The surface that this binder covered on its target, a DUF7674 domain-containing protein from Micrococcaceae, was made of several helices and the loops beside them. It was rich in acidic side chains, with histidines and hydrophobic patches among them. The binder, a 79-residue minibinder, lay against it mainly through its second and third helices.

Target sequence: MRDLIADHPHLRPSYDEHIKDNDGDLLPHLLIADICRWVVAEQDSQPLQILQLLSWLEVHFAGMSDTKDDVDNAIAVSFIEHLPLLSEPGADVVLLLGPQMKAQYEQFYS

Starting binder sequence: MNVLEFLEDIFIKLKERLSKFEGEKVDIAVGAIDRALYYLDSFKGVKLSEKKLRRVYEDTKISIKRIERLIEKIERASQ

Predicted starting complex, target first:
Amino acid sequence: MRDLIADHPHLRPSYDEHIKDNDGDLLPHLLIADICRWVVAEQDSQPLQILQLLSWLEVHFAGMSDTKDDVDNAIAVSFIEHLPLLSEPGADVVLLLGPQMKAQYEQFYS
Amino acid sequence: MNVLEFLEDIFIKLKERLSKFEGEKVDIAVGAIDRALYYLDSFKGVKLSEKKLRRVYEDTKISIKRIERLIEKIERASQ
């Protein structure tokens, strides 16, 4: 998570507010949910930052054999499962998902 | 019963609905339930404000709705 903010400084204000609100604790599921809402809202205005962010998420979702990583679980529960349905506004971002995240998203449409 | 326990019970009952089925789609649904239970468990022992607890509740309702949709498809395919 800290490395995500280092590579995406536009998320720094949201990260700092999150840490302050939780007495210095990082709650990955809540932060990733906020990032999901930001991505859906800003996909037309920030296309390069969105692609870089989606690439980071794909690496951390598909990268390790860990089955109970907090970040991996948060990407599934709080990002992928919260994206719009393909029939809903903002669903174009689904077309930009990497292969592991896209496969996961597609599980809920079948 | 507190909100987190209430939500956990919903997922436990959804998992019980799947116990009589088998297959790849069942494995996917069980995996999603287990991830949602992991999510709820991550808040145990954390001091959550009323605002944050409301966020957890609203976000969990999305997960419940997605999982119910998947279970209903499994049930219809078995009819």

All structures and binding outcomes described here were computed, not measured. Each candidate was made from, and compared with, the working design, meaning the best one up to that point.

The first candidate changed D to T at position 59, in the binder's third helix, where the aspartate formed a salt bridge with target R37 and rested against H82. It was predicted to bind far worse, and no reliable complex emerged. Threonine has no charge to offer R37, which probably explained the loss.

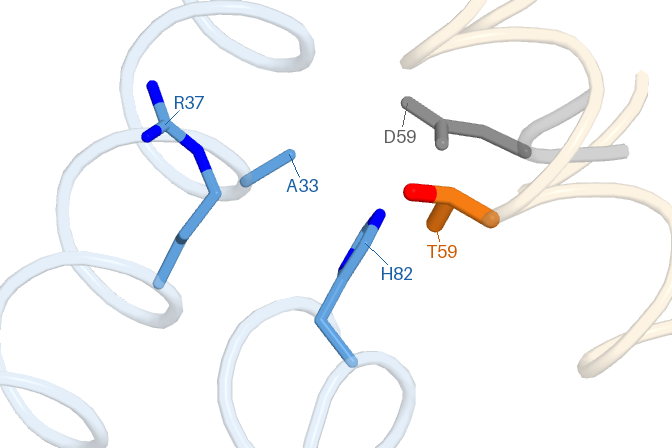
D to T at position 59 near target A33, R37 and H82, with the old side chain in gray, the new one in orange and target residues in blue. Here and below, any dashes link polar atoms that lie close in one sampled model; a bond that most other predictions lack is treated as absent in the text.

The next candidate combined K to F at position 25, Y to F at position 38 and R to D at position 66. K25 had grazed target S110, Y38 had lain against H29 and N73 and hydrogen-bonded to D70, and R66 had touched L85 and hydrogen-bonded to the backbone of E81 and L83. Predicted binding was greatly reduced, with no dependable placement. Reversing the charge at 66 on an acidic surface was a plausible cause, but the substitutions could not be separated.

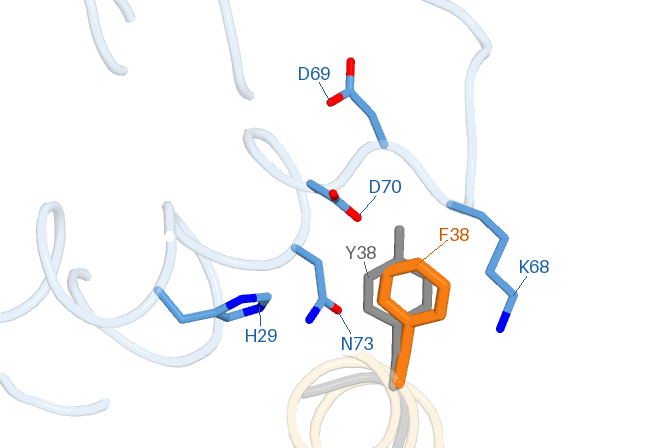
Y to F at position 38, overlaid on the earlier design's pose, near target H29, D70 and N73.

Y to K at position 39 replaced a second-helix tyrosine that leaned on target H29 and V77. This candidate was predicted to bind far more tightly and became the working design. Lysine kept both contacts, while binder R35 gained one with V77 and binder F43 reached L27 and H29. A slimmer, flexible side chain may have let the helix settle closer, and its positive charge may have suited the acidic surroundings.

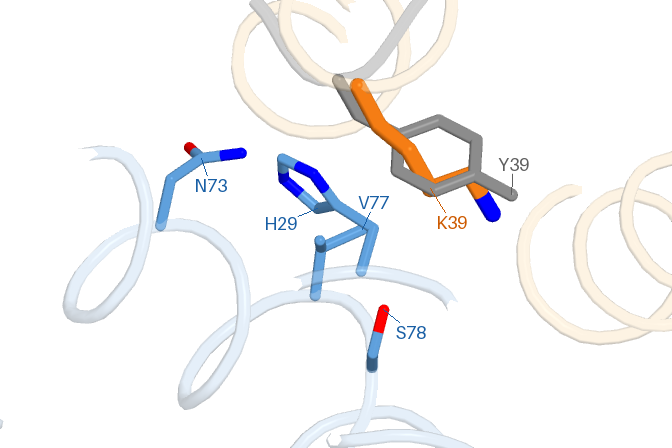
Y to K at position 39, with target H29, N73, V77 and S78.

S to T at position 49 altered a binder loop residue with no consistent target contact. Predicted binding was essentially unchanged, and serine stayed. The threonine only brushed target D21, apparently too lightly to matter.

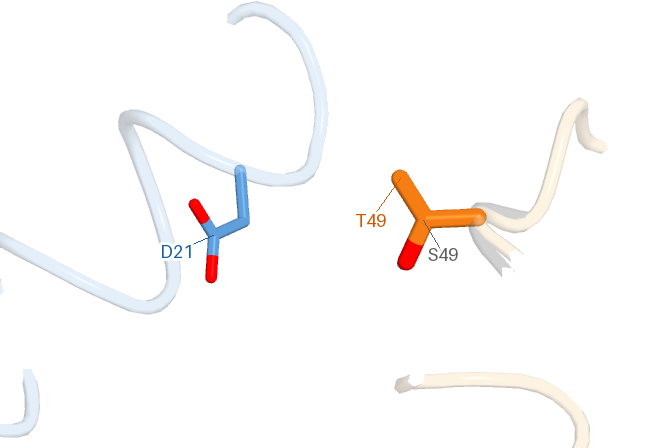
S to T at position 49, beside target D21.

Another candidate carried K to T at position 25, R to S at position 35 and K to H at position 73. Binder K25 lay at the edge of target S110, and K73 hydrogen-bonded to that residue's backbone. R35 touched target N73 and V77, made a backbone hydrogen bond with N73 and paired with E81. The candidate was predicted to bind much more weakly and could not be placed with confidence. Losing the well-connected arginine was the likeliest explanation, although it was not tested alone here.

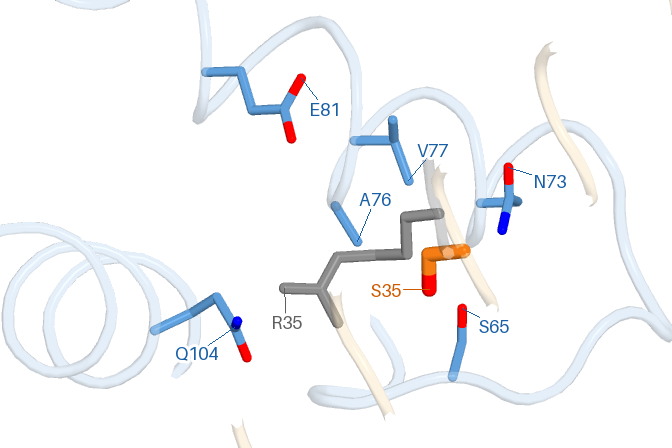
R to S at position 35, with target N73, V77 and E81.

Next came K to R at position 44, S to T at position 49 and I to F at position 62. Neither loop residue, K44 or S49, had a steady partner, while I62 in the third helix sat against target H82. Predicted binding improved, and all three substitutions entered the working design. R44 stayed clear of the target, T49 skimmed D21 and F62 met H82. Binder R66 gained contact with L85, and F43 lost H29. Since T49 alone had made little difference, an aromatic ring against the histidine was the most appealing explanation, though an unproven one.

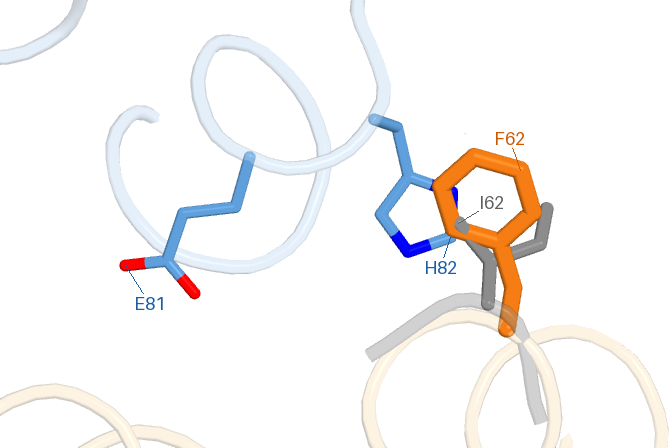
I to F at position 62, with target E81 and H82.

R to A at position 66 shortened a side chain that now touched target L85, F108 and Y109, hydrogen-bonded to Y109 and the L83 backbone, and formed a salt bridge with E88. The candidate was predicted to bind worse. Alanine retained only F108, and binder S63 lost a hydrogen bond to H82. The site seemed to use both the arginine's long hydrocarbon stem and its charged tip.

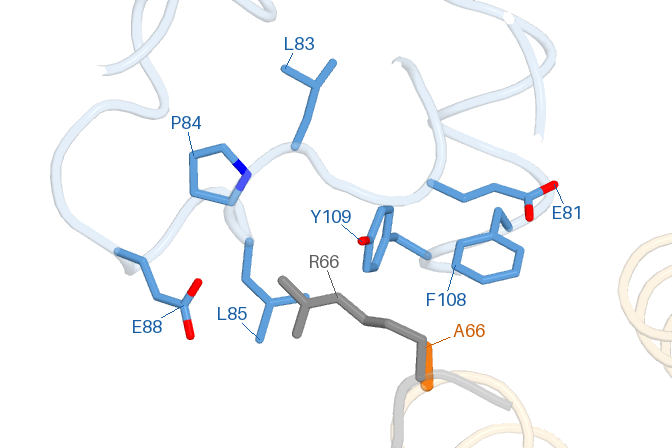
R to A at position 66, with target L83, L85, E88, F108 and Y109.

R to K at position 35 kept the positive charge on the residue that engaged target N73, V77 and E81. Predicted binding fell sharply, leaving no trustworthy model of the complex. Charge alone therefore appeared insufficient. Arginine's flat guanidinium group reaches farther than lysine's amine and can donate hydrogen bonds in more directions.

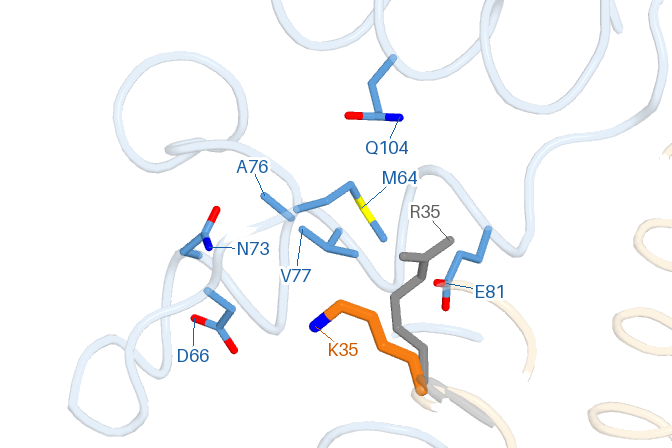
R to K at position 35, with target N73, A76, V77 and E81.

The following candidate joined R to S at position 35, D to M at position 59 and K to S at position 73. The original residues had formed salt bridges with target E81 and R37 and a hydrogen bond to the S110 backbone, respectively. It was predicted to bind far worse, and its position on the target was uncertain. That agreed with the single substitutions at 35 and 59, but said little about position 73.

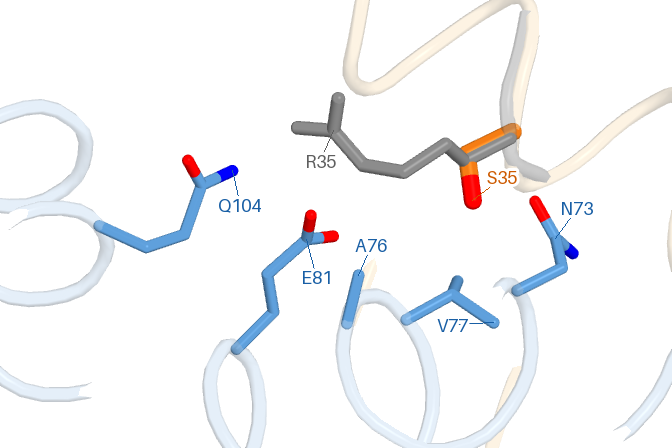
R to S at position 35, overlaid on the earlier design's pose, near target N73, V77 and E81.

A to N at position 36 enlarged a second-helix residue that only just reached target V77. Predicted binding held about level, so alanine remained. Asparagine pressed against V77 and hydrogen-bonded to E81, and binder I67 picked up F108. The new contacts may only have repaid the cost of removing water from a polar group and giving up a helix-favoring alanine.

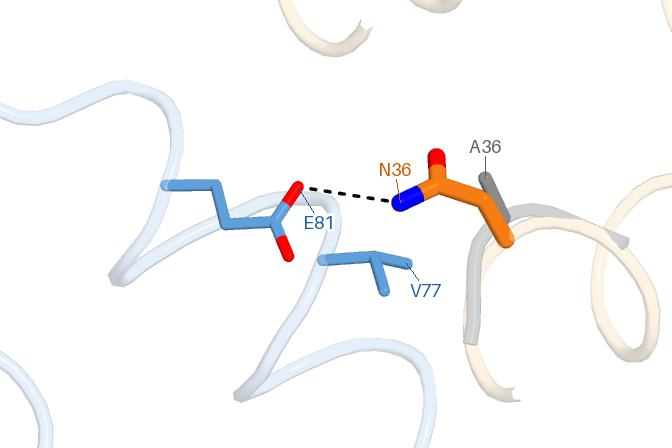
A to N at position 36, with target V77 and E81.

E to G at position 24 removed a second-helix side chain in glancing contact with target Q107. There was little change in predicted binding, and the substitution was not kept. Glycine made no lasting contact, suggesting that this edge of the interface contributed little.

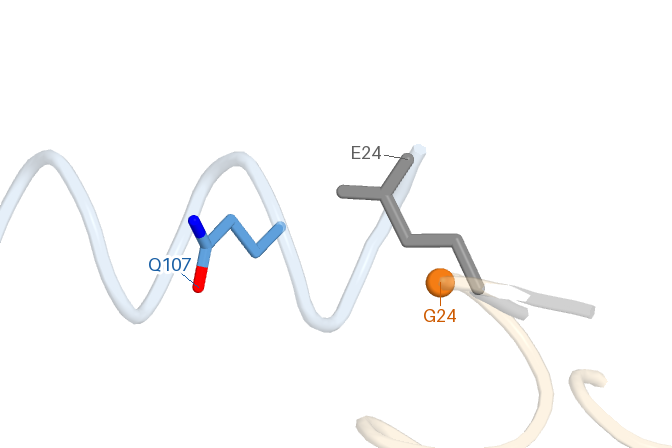
E to G at position 24, near target Q107.

One turn along that helix, I to L at position 28 reshaped a residue lying against target Q107. This candidate was predicted to bind more weakly. Leucine still touched Q107, so the contacts did not explain the difference. Its branch point, farther from the backbone, may have fitted less well.

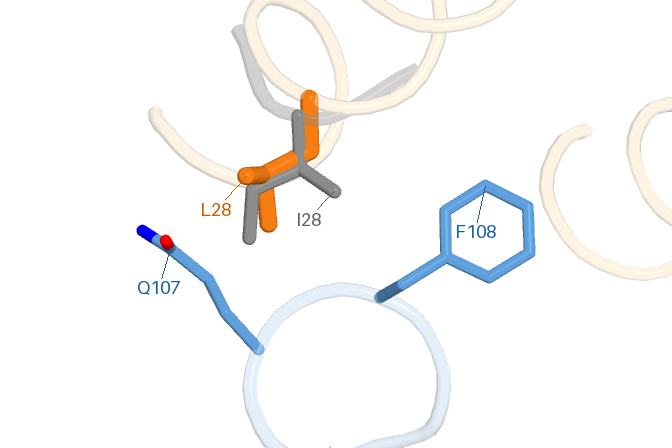
I to L at position 28, with target Q107 and F108.

K to R at position 51, early in the third helix, exchanged a lysine that formed salt bridges with target E17 and D21. The candidate was predicted to bind about as well, and lysine was retained. Arginine paired with D21 but not E17, so either positive side chain seemed adequate here.

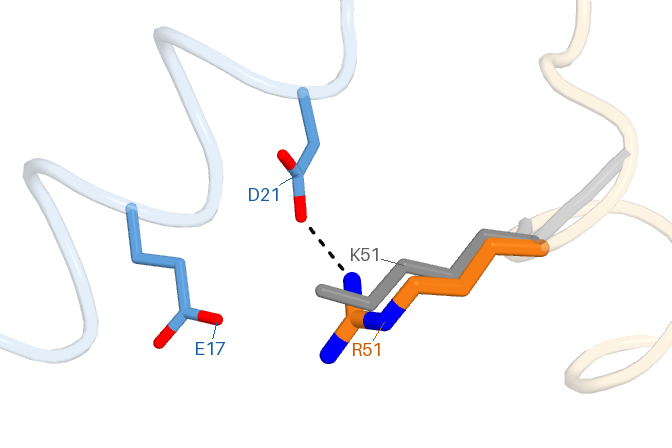
K to R at position 51, with target E17 and D21.

Y to R at position 38, K to Q at position 39 and K to L at position 51 were then tried together. Y38 had contacted target H29, D70 and N73, K39 had rested on H29 and V77, and K51 had paired with E17 and D21. Predicted binding was much reduced, and no convincing arrangement was found. Removing the lysines' charges or disturbing the packing around H29 could each have contributed.

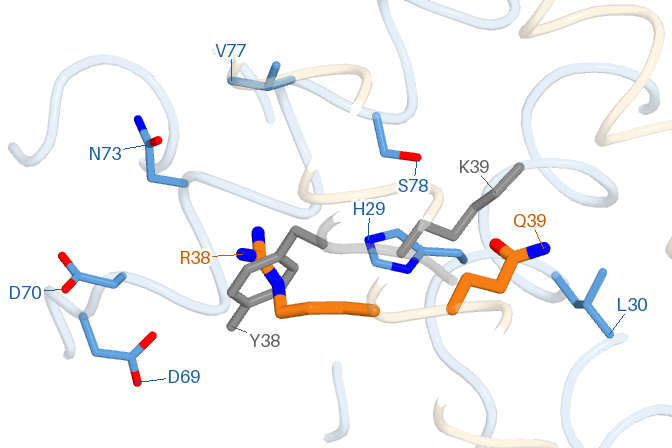
K to Q at position 39 and Y to R at position 38, with target H29, D70, N73 and V77.

K to N at position 52 replaced a third-helix lysine that touched target D21 and L30 and formed a salt bridge with D21. Predicted binding stayed much the same, as did the working design. Asparagine kept L30 and hydrogen-bonded to N22, suggesting that the salt bridge was replaceable.

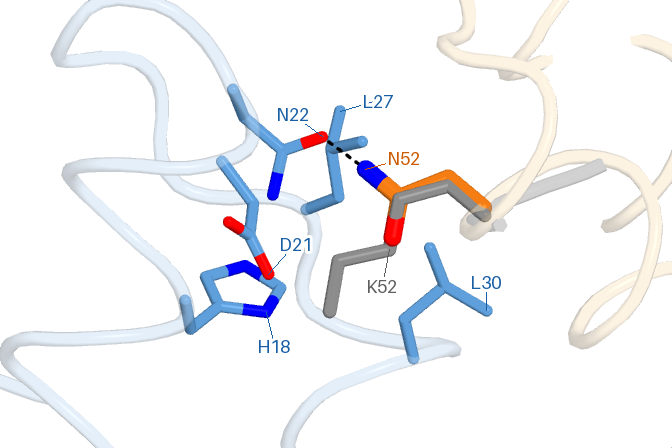
K to N at position 52, with target D21, N22 and L30.

I to V at position 28 trimmed the residue facing target Q107. This candidate was predicted to bind no better or worse, and isoleucine stayed. Valine preserved the contact. Unlike leucine, valine and isoleucine both branch next to the backbone, so shape may have mattered more than size.

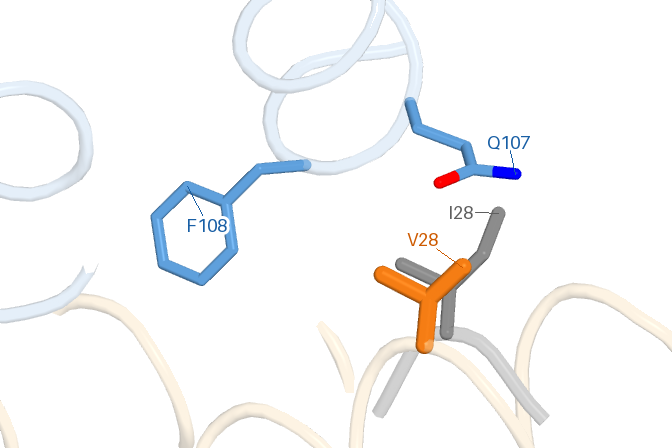
I to V at position 28, with target Q107 and F108.

F to Q at position 62 put a polar side chain in place of the ring against target H82. The candidate was predicted to bind worse. Glutamine still touched H82 and added a hydrogen bond to it, while binder R66 gained one to the E81 backbone. These apparently did not make up for the broad aromatic face, supporting a preference for phenylalanine.

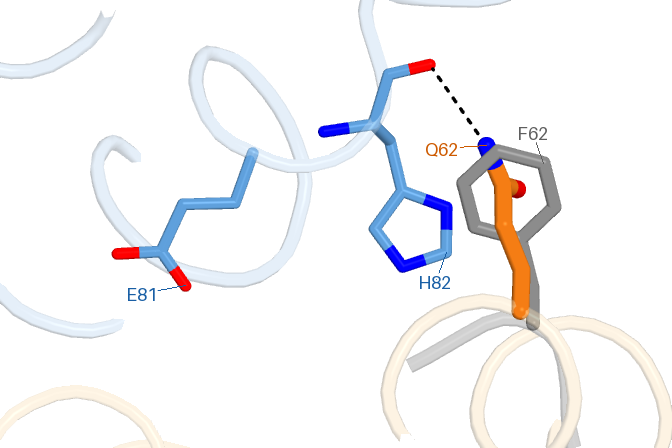
F to Q at position 62, with target E81 and H82.

A further candidate brought together Y to V at position 38, K to L at position 52 and R to Q at position 55. Y38 had engaged target H29, D70 and N73, K52 had met D21 and L30, and R55 had formed a salt bridge with D34. Predicted binding was roughly unchanged, and none was carried forward. V38 kept only N73, L52 lay against D21 and L30, and Q55 touched L30 and hydrogen-bonded to its backbone and to D34. Binder K51 packed against E17, while V46 lost L27. Gains may have offset losses, but the tyrosine was dispensable in this combination.

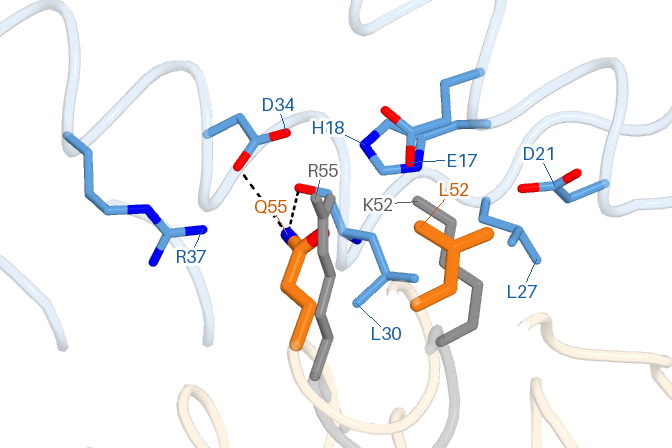
K to L at position 52 and R to Q at position 55, with target D21, L30, D34 and R37.

K to A at position 52 cut back the lysine that paired with target D21 and touched L30. The candidate was predicted to bind more tightly and became the working design. Alanine itself scarcely reached N22 and L30, but binder T49 now hydrogen-bonded to the D21 backbone and touched N22, and K51 packed against D21. Binder V46 lost L27, and K51 lost its salt bridge to E17. A very small residue probably let the neighboring loop approach in a way that lysine, asparagine and leucine had not.

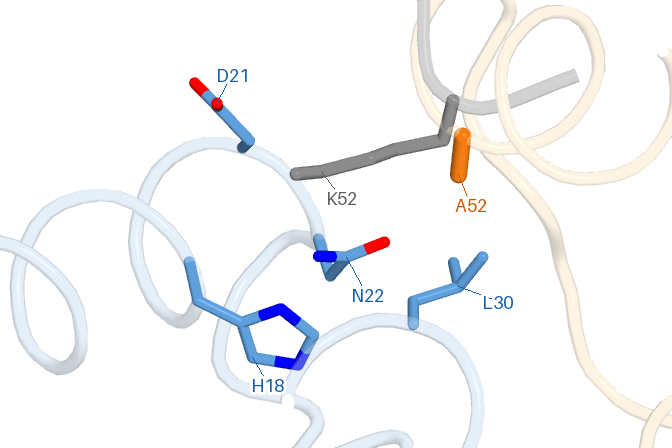
K to A at position 52, with target H18, D21, N22 and L30.

That candidate was the best overall, with a confidently modelled interface, and was predicted to bind far better than the starting design. It carried five substitutions, giving K39, R44, T49, A52 and F62.

Final binder sequence: MNVLEFLEDIFIKLKERLSKFEGEKVDIAVGAIDRALYKLDSFRGVKLTEKALRRVYEDTKFSIKRIERLIEKIERASQ

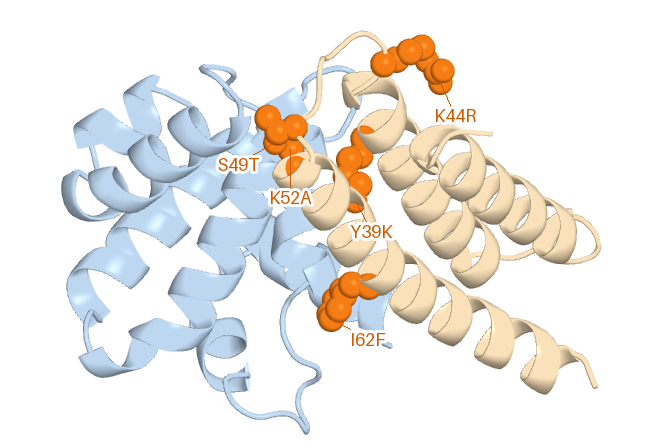
The whole final complex, with the target in pale blue, the binder in pale orange and side chains that differ from the start as orange spheres.

The predictions favored a binder anchored by arginine at 35 against target N73, V77 and E81, aspartate at 59 opposite R37, and arginine at 66 reaching L85, E88, F108 and Y109. Around those anchors, they favored lysine over tyrosine at 39 beside target H29 and V77, phenylalanine at 62 against H82, isoleucine or valine at 28 against Q107, and alanine at 52, which seemed to make room for the loop near D21 and N22. Position 51 accepted either lysine or arginine facing D21, and the substitutions tried singly at 24, 36 and 49 mattered little.

The computed outcomes argued against lysine at 35, threonine at 59, alanine at 66, leucine at 28 and glutamine at 62. They also cautioned against assuming that a similar side chain would do the same job, or that an added hydrogen bond would improve predicted binding.